# Mutating a minibinder against a Paracoccus GFA family protein

Target, a GFA family protein from Paracoccus: MTALNGQCLCGAVRFSAVPKAGASVCHCAMCRKWTGGINIAVDLAEAPVFKDDARLGVYRSSEWAERLFCSECGSSLLYRTVDGAHHVASAGCFEDPSQFPLESEIFIDEKPSSYDLAGEHPRMTGPEFMAMVAPEQEAE

Starting minibinder, 65 residues: GESPLRRLFRAMARASSYGAHAPPDSQYPPFEGDPDDYTAEEIYEHYRRNGAPDYFLEYVRRVLR

The predicted pose of the binder on its target:
């Protein structure tokens, strides 16, 4: 796996990360508000290594997750779980996001009707996604 | 063993690993005090009274069953 350099718009936040293959989009209202639109997200194999983080902002968006941004220019950069197990980067932080094909969309029922993303890939509603990740229902 | 609230937070962190988010990426009031002191019923009612949607309440019920 090859490490890639990522940065915010203004360059004040810079990091090295090892992306996994593929990208995903969540259409939920919180993700849309965070980026102002569509965030094409790439899972990371491990925590990114920051080269410059003096302007790194952190927002604790839930009991289990933080959203990271540049406090100088406002770029939405990274999402991570508090337990340290899961790290995600906005694909646009990297020089060539074409290397991350879109492989899934979730919360498709919250996507604005004004646009669609092209491609053949799974699209799940919020209820479908939450049911998929929930523990199996017990028999009576 | 792991308390109900700690079990829920672990489940939500794992759920967020399937995407760039964890809806509901919650703005609900935090649980106060010792997380080990909350029962499954108290956790469910916390989210219910704060307006969580039915599908999230069902998720909470299934995790904490």
């Amino acid at each position: 796996m090859t490490a890639l350099n990522g940065q915010c718009l203004c360059g004040a936040v810079r990091f090295s990360a090892v992306p996994k293959a593929g990208a995903s989009v969540c259409h939920c209202a919180m993700c849309r508000k965070w980026t102002g639109g569509i965030n094409i997200a790439v899972d990371l194999a491990e925590a990114p290594v920051f080269k410059d983080d003096a302007r790194l902002g952190v927002y604790r968006s839930s009991e289990w997750a933080e959203r990271l941004f540049c406090s100088e220019c406002g770029s939405s950069l990274l999402y991570r779980t508090v337990d340290g197990a899961h790290h995600v980067a906005s694909a646009g932080c990297f020089e060539d996001p074409s290397q991350f094909p879109l492989e899934s969309e979730i919360f498709i029922d919250e996507k604005p009707s004004s646009y669609d993303l092209a491609g053949e890939h799974p699209r799940m509603t919020g209820p479908e996604f939450m049911a998929m990740v929930a523990p199996e229902q017990e028999a009576e | 063993g792991e308390s109900p609230l700690r079990r829920l937070f672990r489940a939500m962190a794992r759920a967020s690993s399937y995407g760039a988010h964890a809806p509901p990426d919650s703005q609900y009031p935090p649980f106060e005090g010792d997380p080990d002191d909350y029962t499954a019923e108290e956790i469910y009612e916390h989210y219910r009274r704060n307006g969580a949607p039915d599908y999230f309440l069902e998720y909470v019920r299934r995790v904490l069953r």

The binder meets its target with two helices and a loop. Helix 1 lies against target Glu63, Trp64, Tyr79, Thr81 and His86, and also reaches Phe129, Met132 and Val133. The loop that follows passes target Met30, Arg67 and Phe107, while helix 3 covers a largely nonpolar stretch of the target from Pro127 to Pro135.

All structures and outcomes here are computed predictions, untested by experiment. Each mutant is built from and compared with the reference, the best design up to that point.

## 1. M12L/A15L/P30W

M12L/A15L/P30W improves predicted binding and becomes the reference. In helix 1, Leu12 keeps methionine's contact with target Trp64, and Leu15 extends beyond target Val133 to Met130. In the loop, Pro30 only grazed target Glu63, whereas Trp30 rests against Arg60, Ser62 and Glu63, and binder Phe31 gains a backbone hydrogen bond to Glu63. The larger side chains plausibly bury more surface, outweighing the loss of binder Arg62's hydrogen bond to target Pro135 and Arg65's contact with target Gln137. No single mutation can be credited.

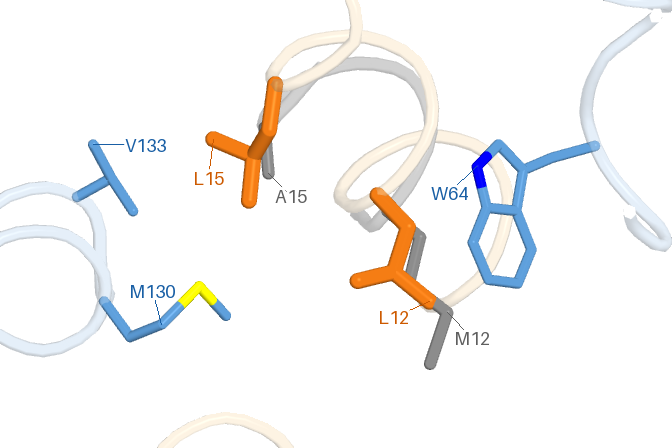
A15L and M12L, with old side chains in gray, new ones in orange, and target Trp64, Met130 and Val133 in blue. These views use one predicted model apiece and draw its polar contacts as dashes; a bond that most other predictions lack is treated as absent in the text.

## 2. H21Q/S26A

With H21Q/S26A, predicted binding is unchanged, and the reference stays. Binder His21 only brushed target Cys26 and Cys28, while Gln21 settles against Tyr79. Ala26 lightly touches target Met30 and Ser61, where serine had no steady partner. Binder Ser17 also gains a hydrogen bond to target Asp43, yet these additions bring no net benefit.

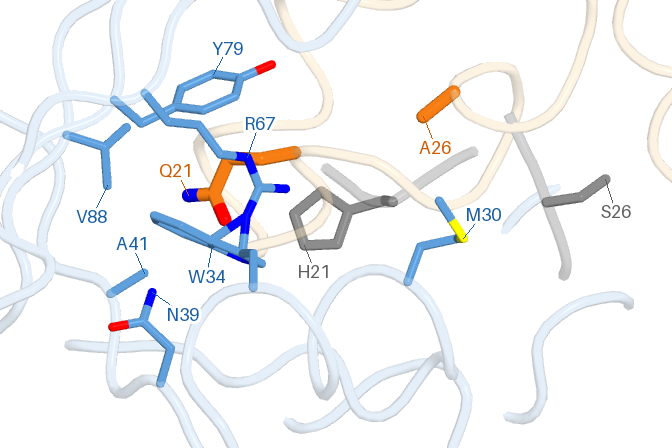
H21Q and S26A near target Met30, Arg67 and Tyr79, with the old binder laid onto the new pose.

## 3. H21Q/D25A

H21Q/D25A is a better predicted binder and is carried forward. Gln21 again meets target Tyr79, now with backbone hydrogen bonds to Arg67 and Tyr79. Binder Asp25, which in the reference only skirted the like-charged target Glu110, becomes an alanine lying against Trp64. The contrast with mutant 2 suggests that removing this charge helps the loop settle, although neither mutation is tested alone.

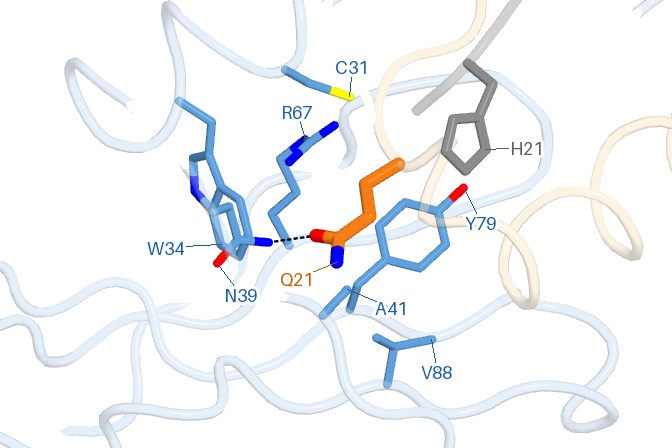
H21Q among target Asn39, Arg67 and Tyr79, with the old binder laid onto the new pose.

## 4. Q21F/R65I

Q21F/R65I leaves predicted binding unchanged and is not kept. Phe21 fills a pocket lined by target Cys31, Trp34, Ala41, Arg67, Tyr79 and Val88, but the backbone hydrogen bonds seen with glutamine disappear. Nonpolar burial may roughly compensate for them. At the binder's end, Ile65 gives up a faint contact with target Gln137.

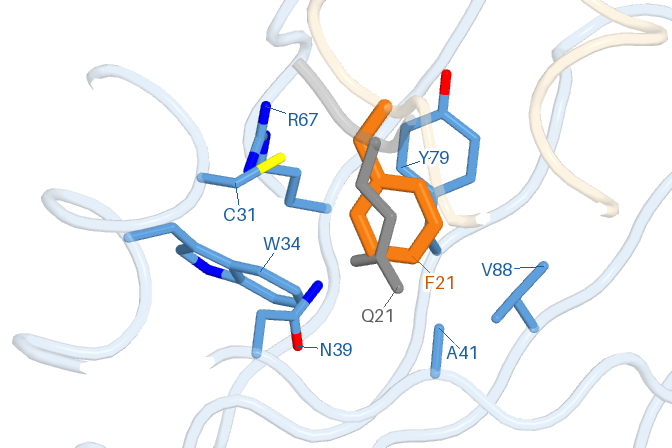
Q21F surrounded by target Cys31, Trp34, Ala41, Arg67, Tyr79 and Val88.

## 5. Q21R/E58D/R65I

The predicted effect of Q21R/E58D/R65I is negative. Arg21 forms a salt bridge with target Asp43 and keeps the backbone bond to Tyr79, but loses the one to Arg67. Burying a charge beside target Cys31 and Val88 may cost more than the bridge returns. Asp58 drops a marginal contact with target Gln137, which Ile65 still grazes, and either could share responsibility.

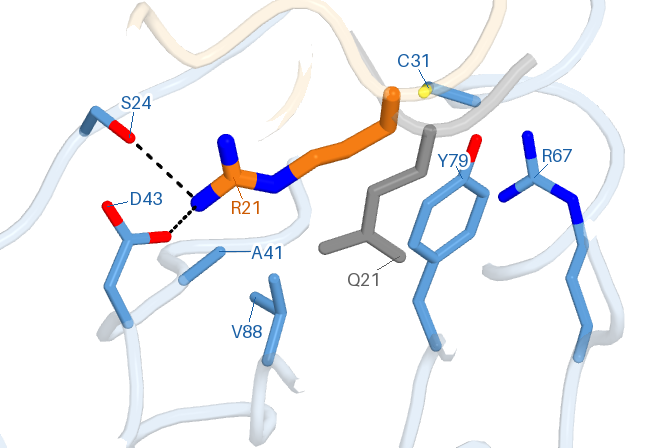
Q21R near target Cys31, Asp43, Arg67, Tyr79 and Val88.

## 6. L12G/Q27Y

L12G/Q27Y sharply reduces predicted binding. Binder Leu12 lay against target Trp64, and Gln27 against target Met30. The mutant cannot be placed reliably, so its contacts are unknown. Glycine removes a nonpolar side chain and tends to destabilize helices, a plausible cause, though the bulk of Tyr27 may also matter.

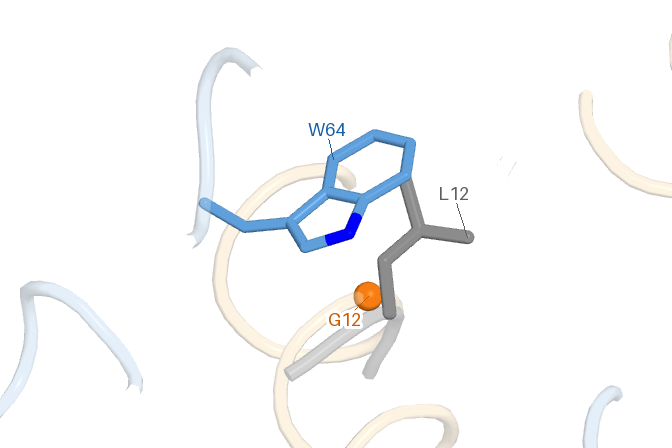
L12G beside target Trp64.

## 7. P24R/E58R

P24R/E58R is a much poorer predicted binder, with no dependable bound arrangement. Binder Pro24 rested on target Phe107, while Glu58 hardly reached target Gln137. Proline both stiffens a loop and offers a nonpolar ring to an aromatic partner, so its replacement is the likelier, but unproven, cause.

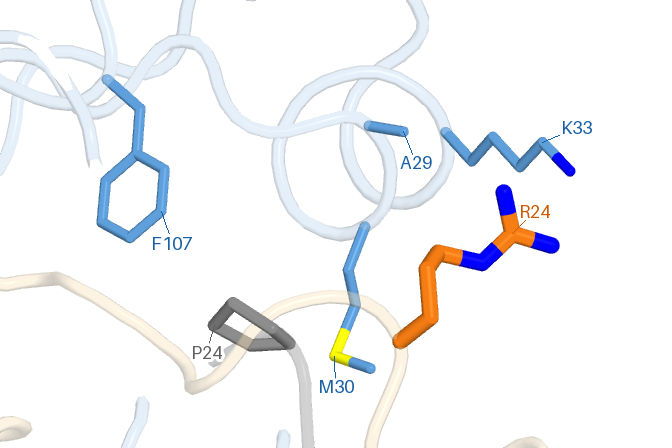
P24R near target Met30, Lys33 and Phe107.

## 8. S16D/G19N/R62K

Predicted binding is greatly reduced by S16D/G19N/R62K. Binder Ser16 lay against target Tyr79, whereas Asp16 only approaches the like-charged Asp43. Asn19 loses glycine's backbone hydrogen bond to target Ser24, perhaps because the turn needs glycine's flexibility. Lys62 holds target Ala134 and Pro135 more loosely than arginine did. Every mutated site loses contact, so the blame cannot be divided.

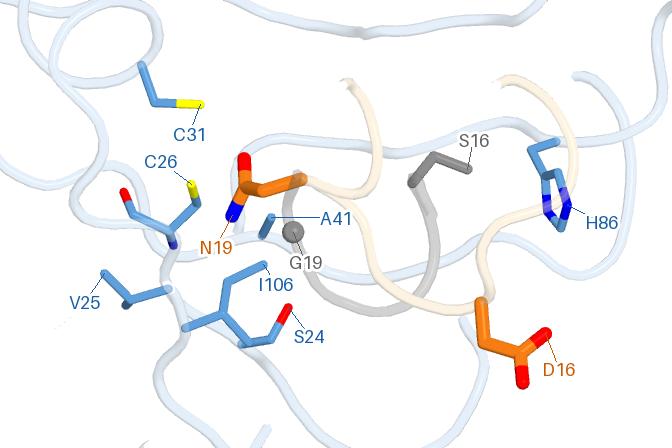
G19N and S16D near target Ser24, Cys26, His86 and Ile106.

## 9. S26A

S26A alone has a positive predicted effect and joins the reference. Binder Ser26 hovered near target Met30, Ser61, Ser62 and Trp64. Alanine sits firmly against Met30 and Trp64, and binder Tyr18 gains a backbone hydrogen bond to target Ser24. A methyl group probably suits these nonpolar neighbors better than a hydroxyl does. Mutant 2 carried the same mutation without benefit but still had Asp25, so the gain appears to depend on the surrounding loop.

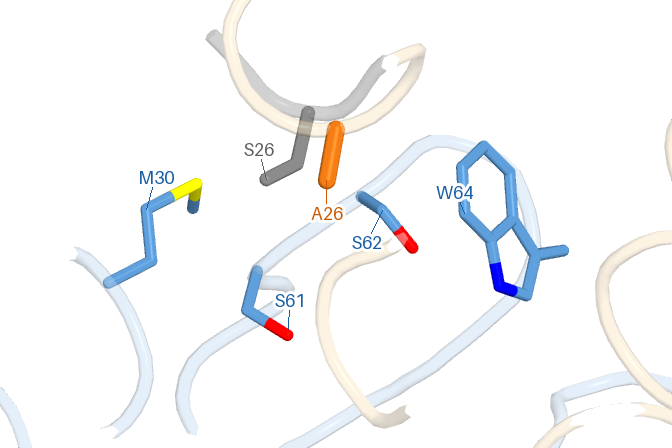
S26A beside target Met30, Ser61, Ser62 and Trp64.

## 10. Q21R/P24R/Y59M

Q21R/P24R/Y59M has a strongly negative predicted effect, and its placement is uncertain. It replaces Gln21, which in this reference hydrogen bonds to target Asn39, Arg67 and Tyr79, and Pro24, the partner of target Phe107. It also removes the Tyr59 ring from target Met130, Val133 and Ala134. Both arginines appeared in earlier losing mutants, but never alone.

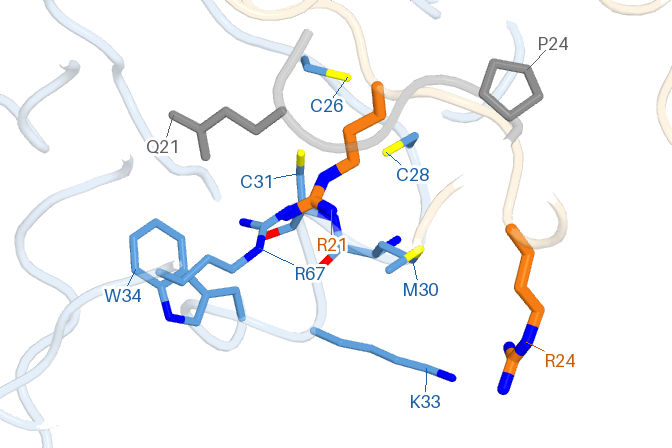
Q21R and P24R near target Met30, Cys31, Trp34 and Arg67, with the mutant laid onto the earlier design's pose.

## 11. L12K/A20L

For L12K/A20L, predicted binding is greatly reduced, and no trustworthy complex emerges. Lysine brings a charge to the position where binder Leu12 covered target Trp64. Leucine may be too large for the space where binder Ala20 met target Phe129. Either could disrupt the fit.

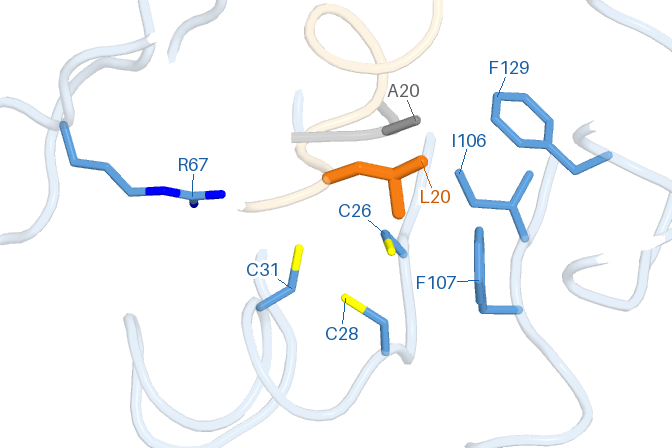
A20L near target Cys26, Ile106, Phe107 and Phe129.

## 12. E58F

E58F makes a poorer predicted binder. This helix 3 position trades a glancing contact with target Gln137 for one with Ala134. The contacts do not explain the decline, though an aromatic ring left largely exposed would offer little in return for the soluble glutamate.

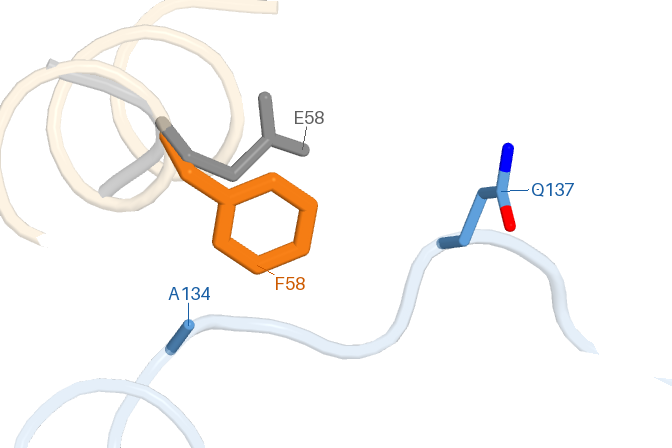
E58F near target Ala134 and Gln137.

## 13. E2R/S17H/Y55W

E2R/S17H/Y55W reduces predicted binding substantially. Binder position 2 has no steady target contact before or after. His17 forms a hydrogen bond with target Asp43, which serine only brushed. Trp55 keeps tyrosine's contacts with target Pro127 and Met130 but loses Gly126. These modest changes do not account for so large a drop.

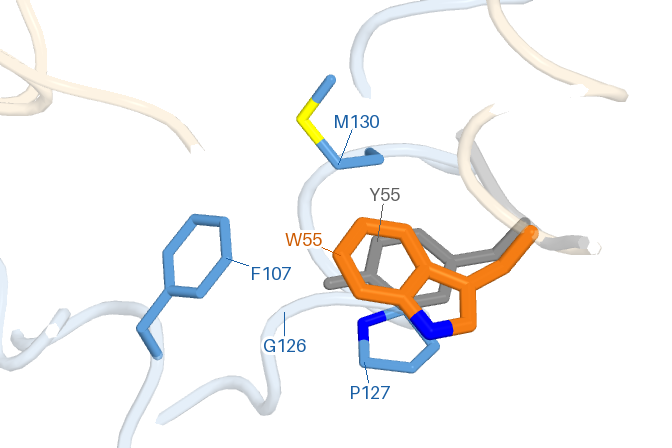
Y55W near target Phe107, Gly126, Pro127 and Met130.

## 14. F9Y/L12M

Predicted binding is reduced in F9Y/L12M. Tyr9 still meets target Glu63 and Trp64, and Met12 still meets Trp64, but binder Tyr18 loses its backbone bond to target Ser24. An added hydroxyl or a more flexible side chain may shift helix 1, although the contacts leave the cause open.

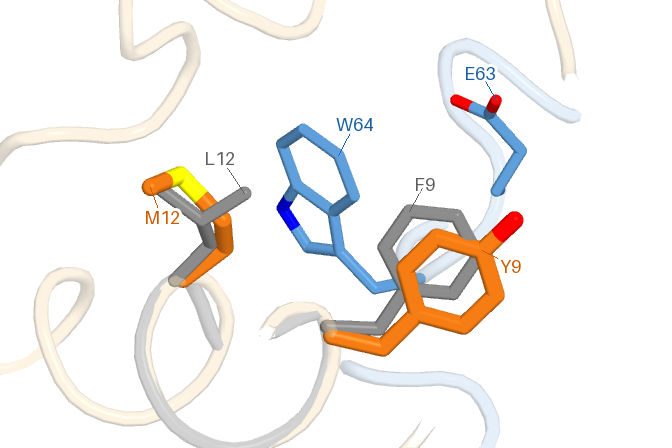
F9Y and L12M beside target Glu63 and Trp64.

## 15. Y18E

Y18E has a neutral predicted effect and is not adopted. Glu18 retains target Phe129 but loses Met132, Val133 and the backbone bond to Ser24. Binder Leu15 also parts from target Phe129, and Gln21 from target Asn39. The contacts do not explain this tolerance, which shows that a well-connected residue need not be essential.

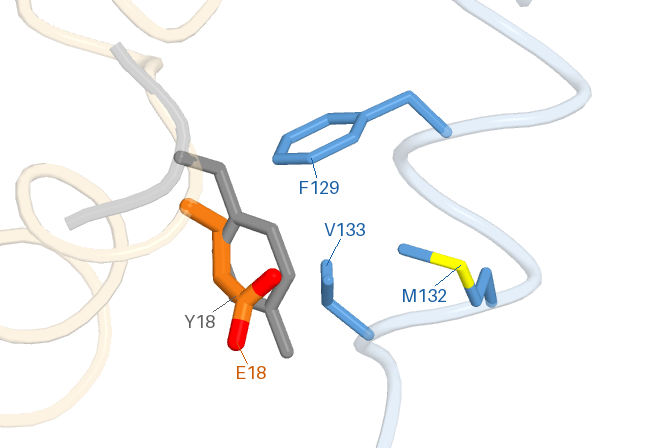
Y18E near target Phe129, Met132 and Val133.

## 16. A13E/A26G/R62E

The predicted effect of A13E/A26G/R62E is strongly negative. Glu13 keeps alanine's contacts with target Trp64 and Thr81 but comes close to Asp83, which probably repels it. Gly26 lacks the methyl group that fitted against target Met30 and Trp64. Glu62 hydrogen bonds to target Gln137 but abandons Ala134 and Pro135. All three changes may contribute.

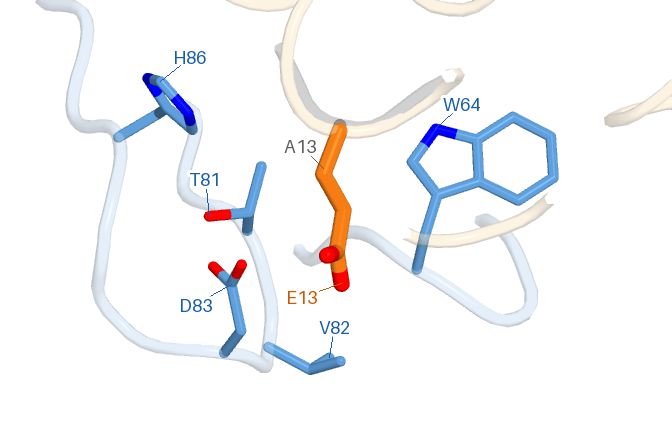
A13E near target Trp64, Thr81, Asp83 and His86.

## 17. L12M/Q21M/W30P

L12M/Q21M/W30P is a far poorer predicted binder. Met12 stays on target Trp64. Met21 touches target Trp34 and Tyr79 but, of glutamine's hydrogen bonds, keeps only the backbone bond to Arg67. Pro30 retains target Glu63 while losing Arg60 and Ser62. The result fits a useful role for binder Gln21 and Trp30, without separating the mutations.

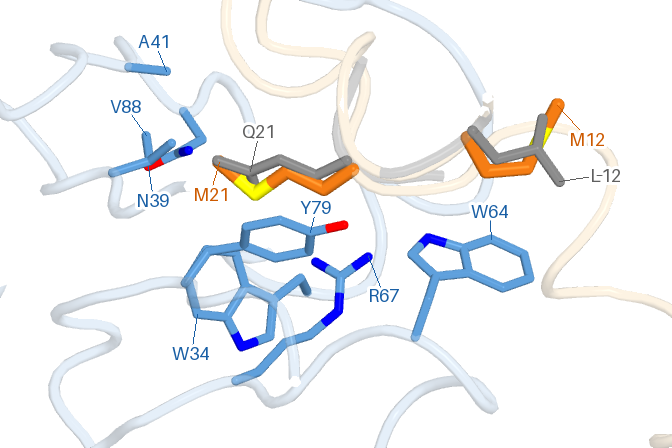
Q21M and L12M near target Trp34, Asn39, Trp64, Arg67 and Tyr79.

## 18. Y18W/Q21M/R62Y

With Y18W/Q21M/R62Y, predicted binding is much reduced. Trp18 exchanges target Val133 for Met124. Met21 keeps the backbone bonds to target Arg67 and Tyr79 but loses glutamine's side-chain bonds to Asn39 and Arg67. Tyr62 gains a hydrogen bond to the backbone of target Glu138, while binder Val63 loses target Pro135. The new contacts apparently fail to offset the lost ones.

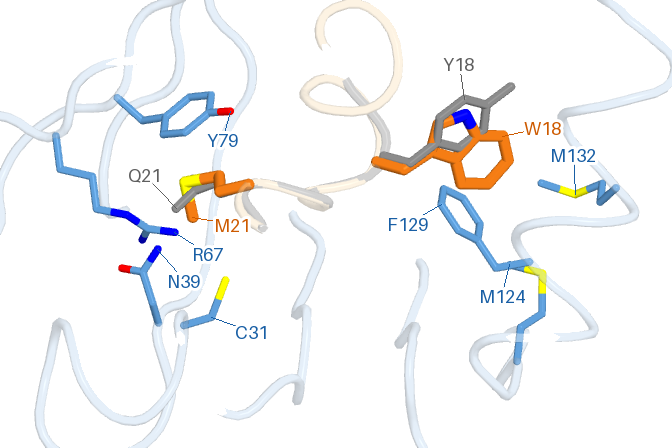
Q21M and Y18W near target Asn39, Arg67, Tyr79, Met124, Phe129 and Met132.

## What the target favors

The best design is mutant 9, which carries M12L/A15L/H21Q/D25A/S26A/P30W. It is a far better predicted binder than the start, and its interface is modelled with confidence.

Final sequence: GESPLRRLFRALARLSSYGAQAPPAAQYPWFEGDPDDYTAEEIYEHYRRNGAPDYFLEYVRRVLR

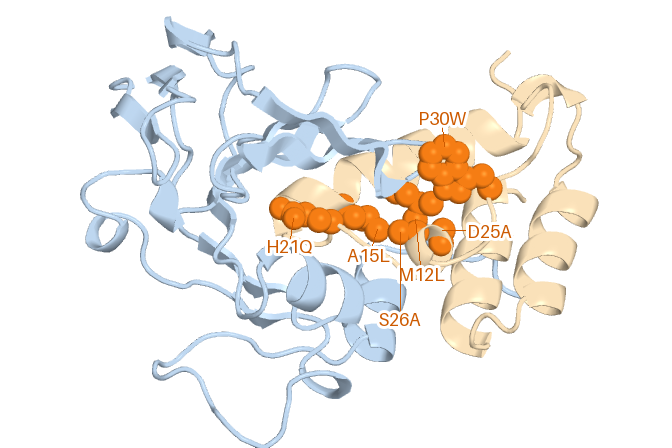
The final complex, with the target in pale blue, the binder in pale orange, and side chains that differ from the start as orange spheres.

The predictions favor nonpolar cover around target Trp64, supplied by binder Phe9 and Leu12 and by alanines at 13, 25 and 26. Only Ala26 is shown to help on its own. Nearby, binder Trp30 spans target Arg60, Ser62 and Glu63. The target stretch from Pro127 to Pro135 suits the nonpolar and aromatic surfaces of binder Leu15, Tyr55, Phe56 and Tyr59, with Arg62 and Val63 at its end, although Tyr18 proves replaceable by glutamate.

In the binder loop, the predictions favor keeping Gly19, Ala20 and Pro24. Position 21 suits glutamine, which hydrogen bonds to target Asn39, Arg67 and Tyr79, while phenylalanine appears to be a tolerated alternative.

Judging mostly from combined mutants, the changes to avoid are glycine or lysine at binder position 12, arginine at 21 or 24, methionine at 21, and acidic side chains at 13 or 16, near target Asp83 and Asp43. Phenylalanine at the peripheral position 58 is disfavored even alone.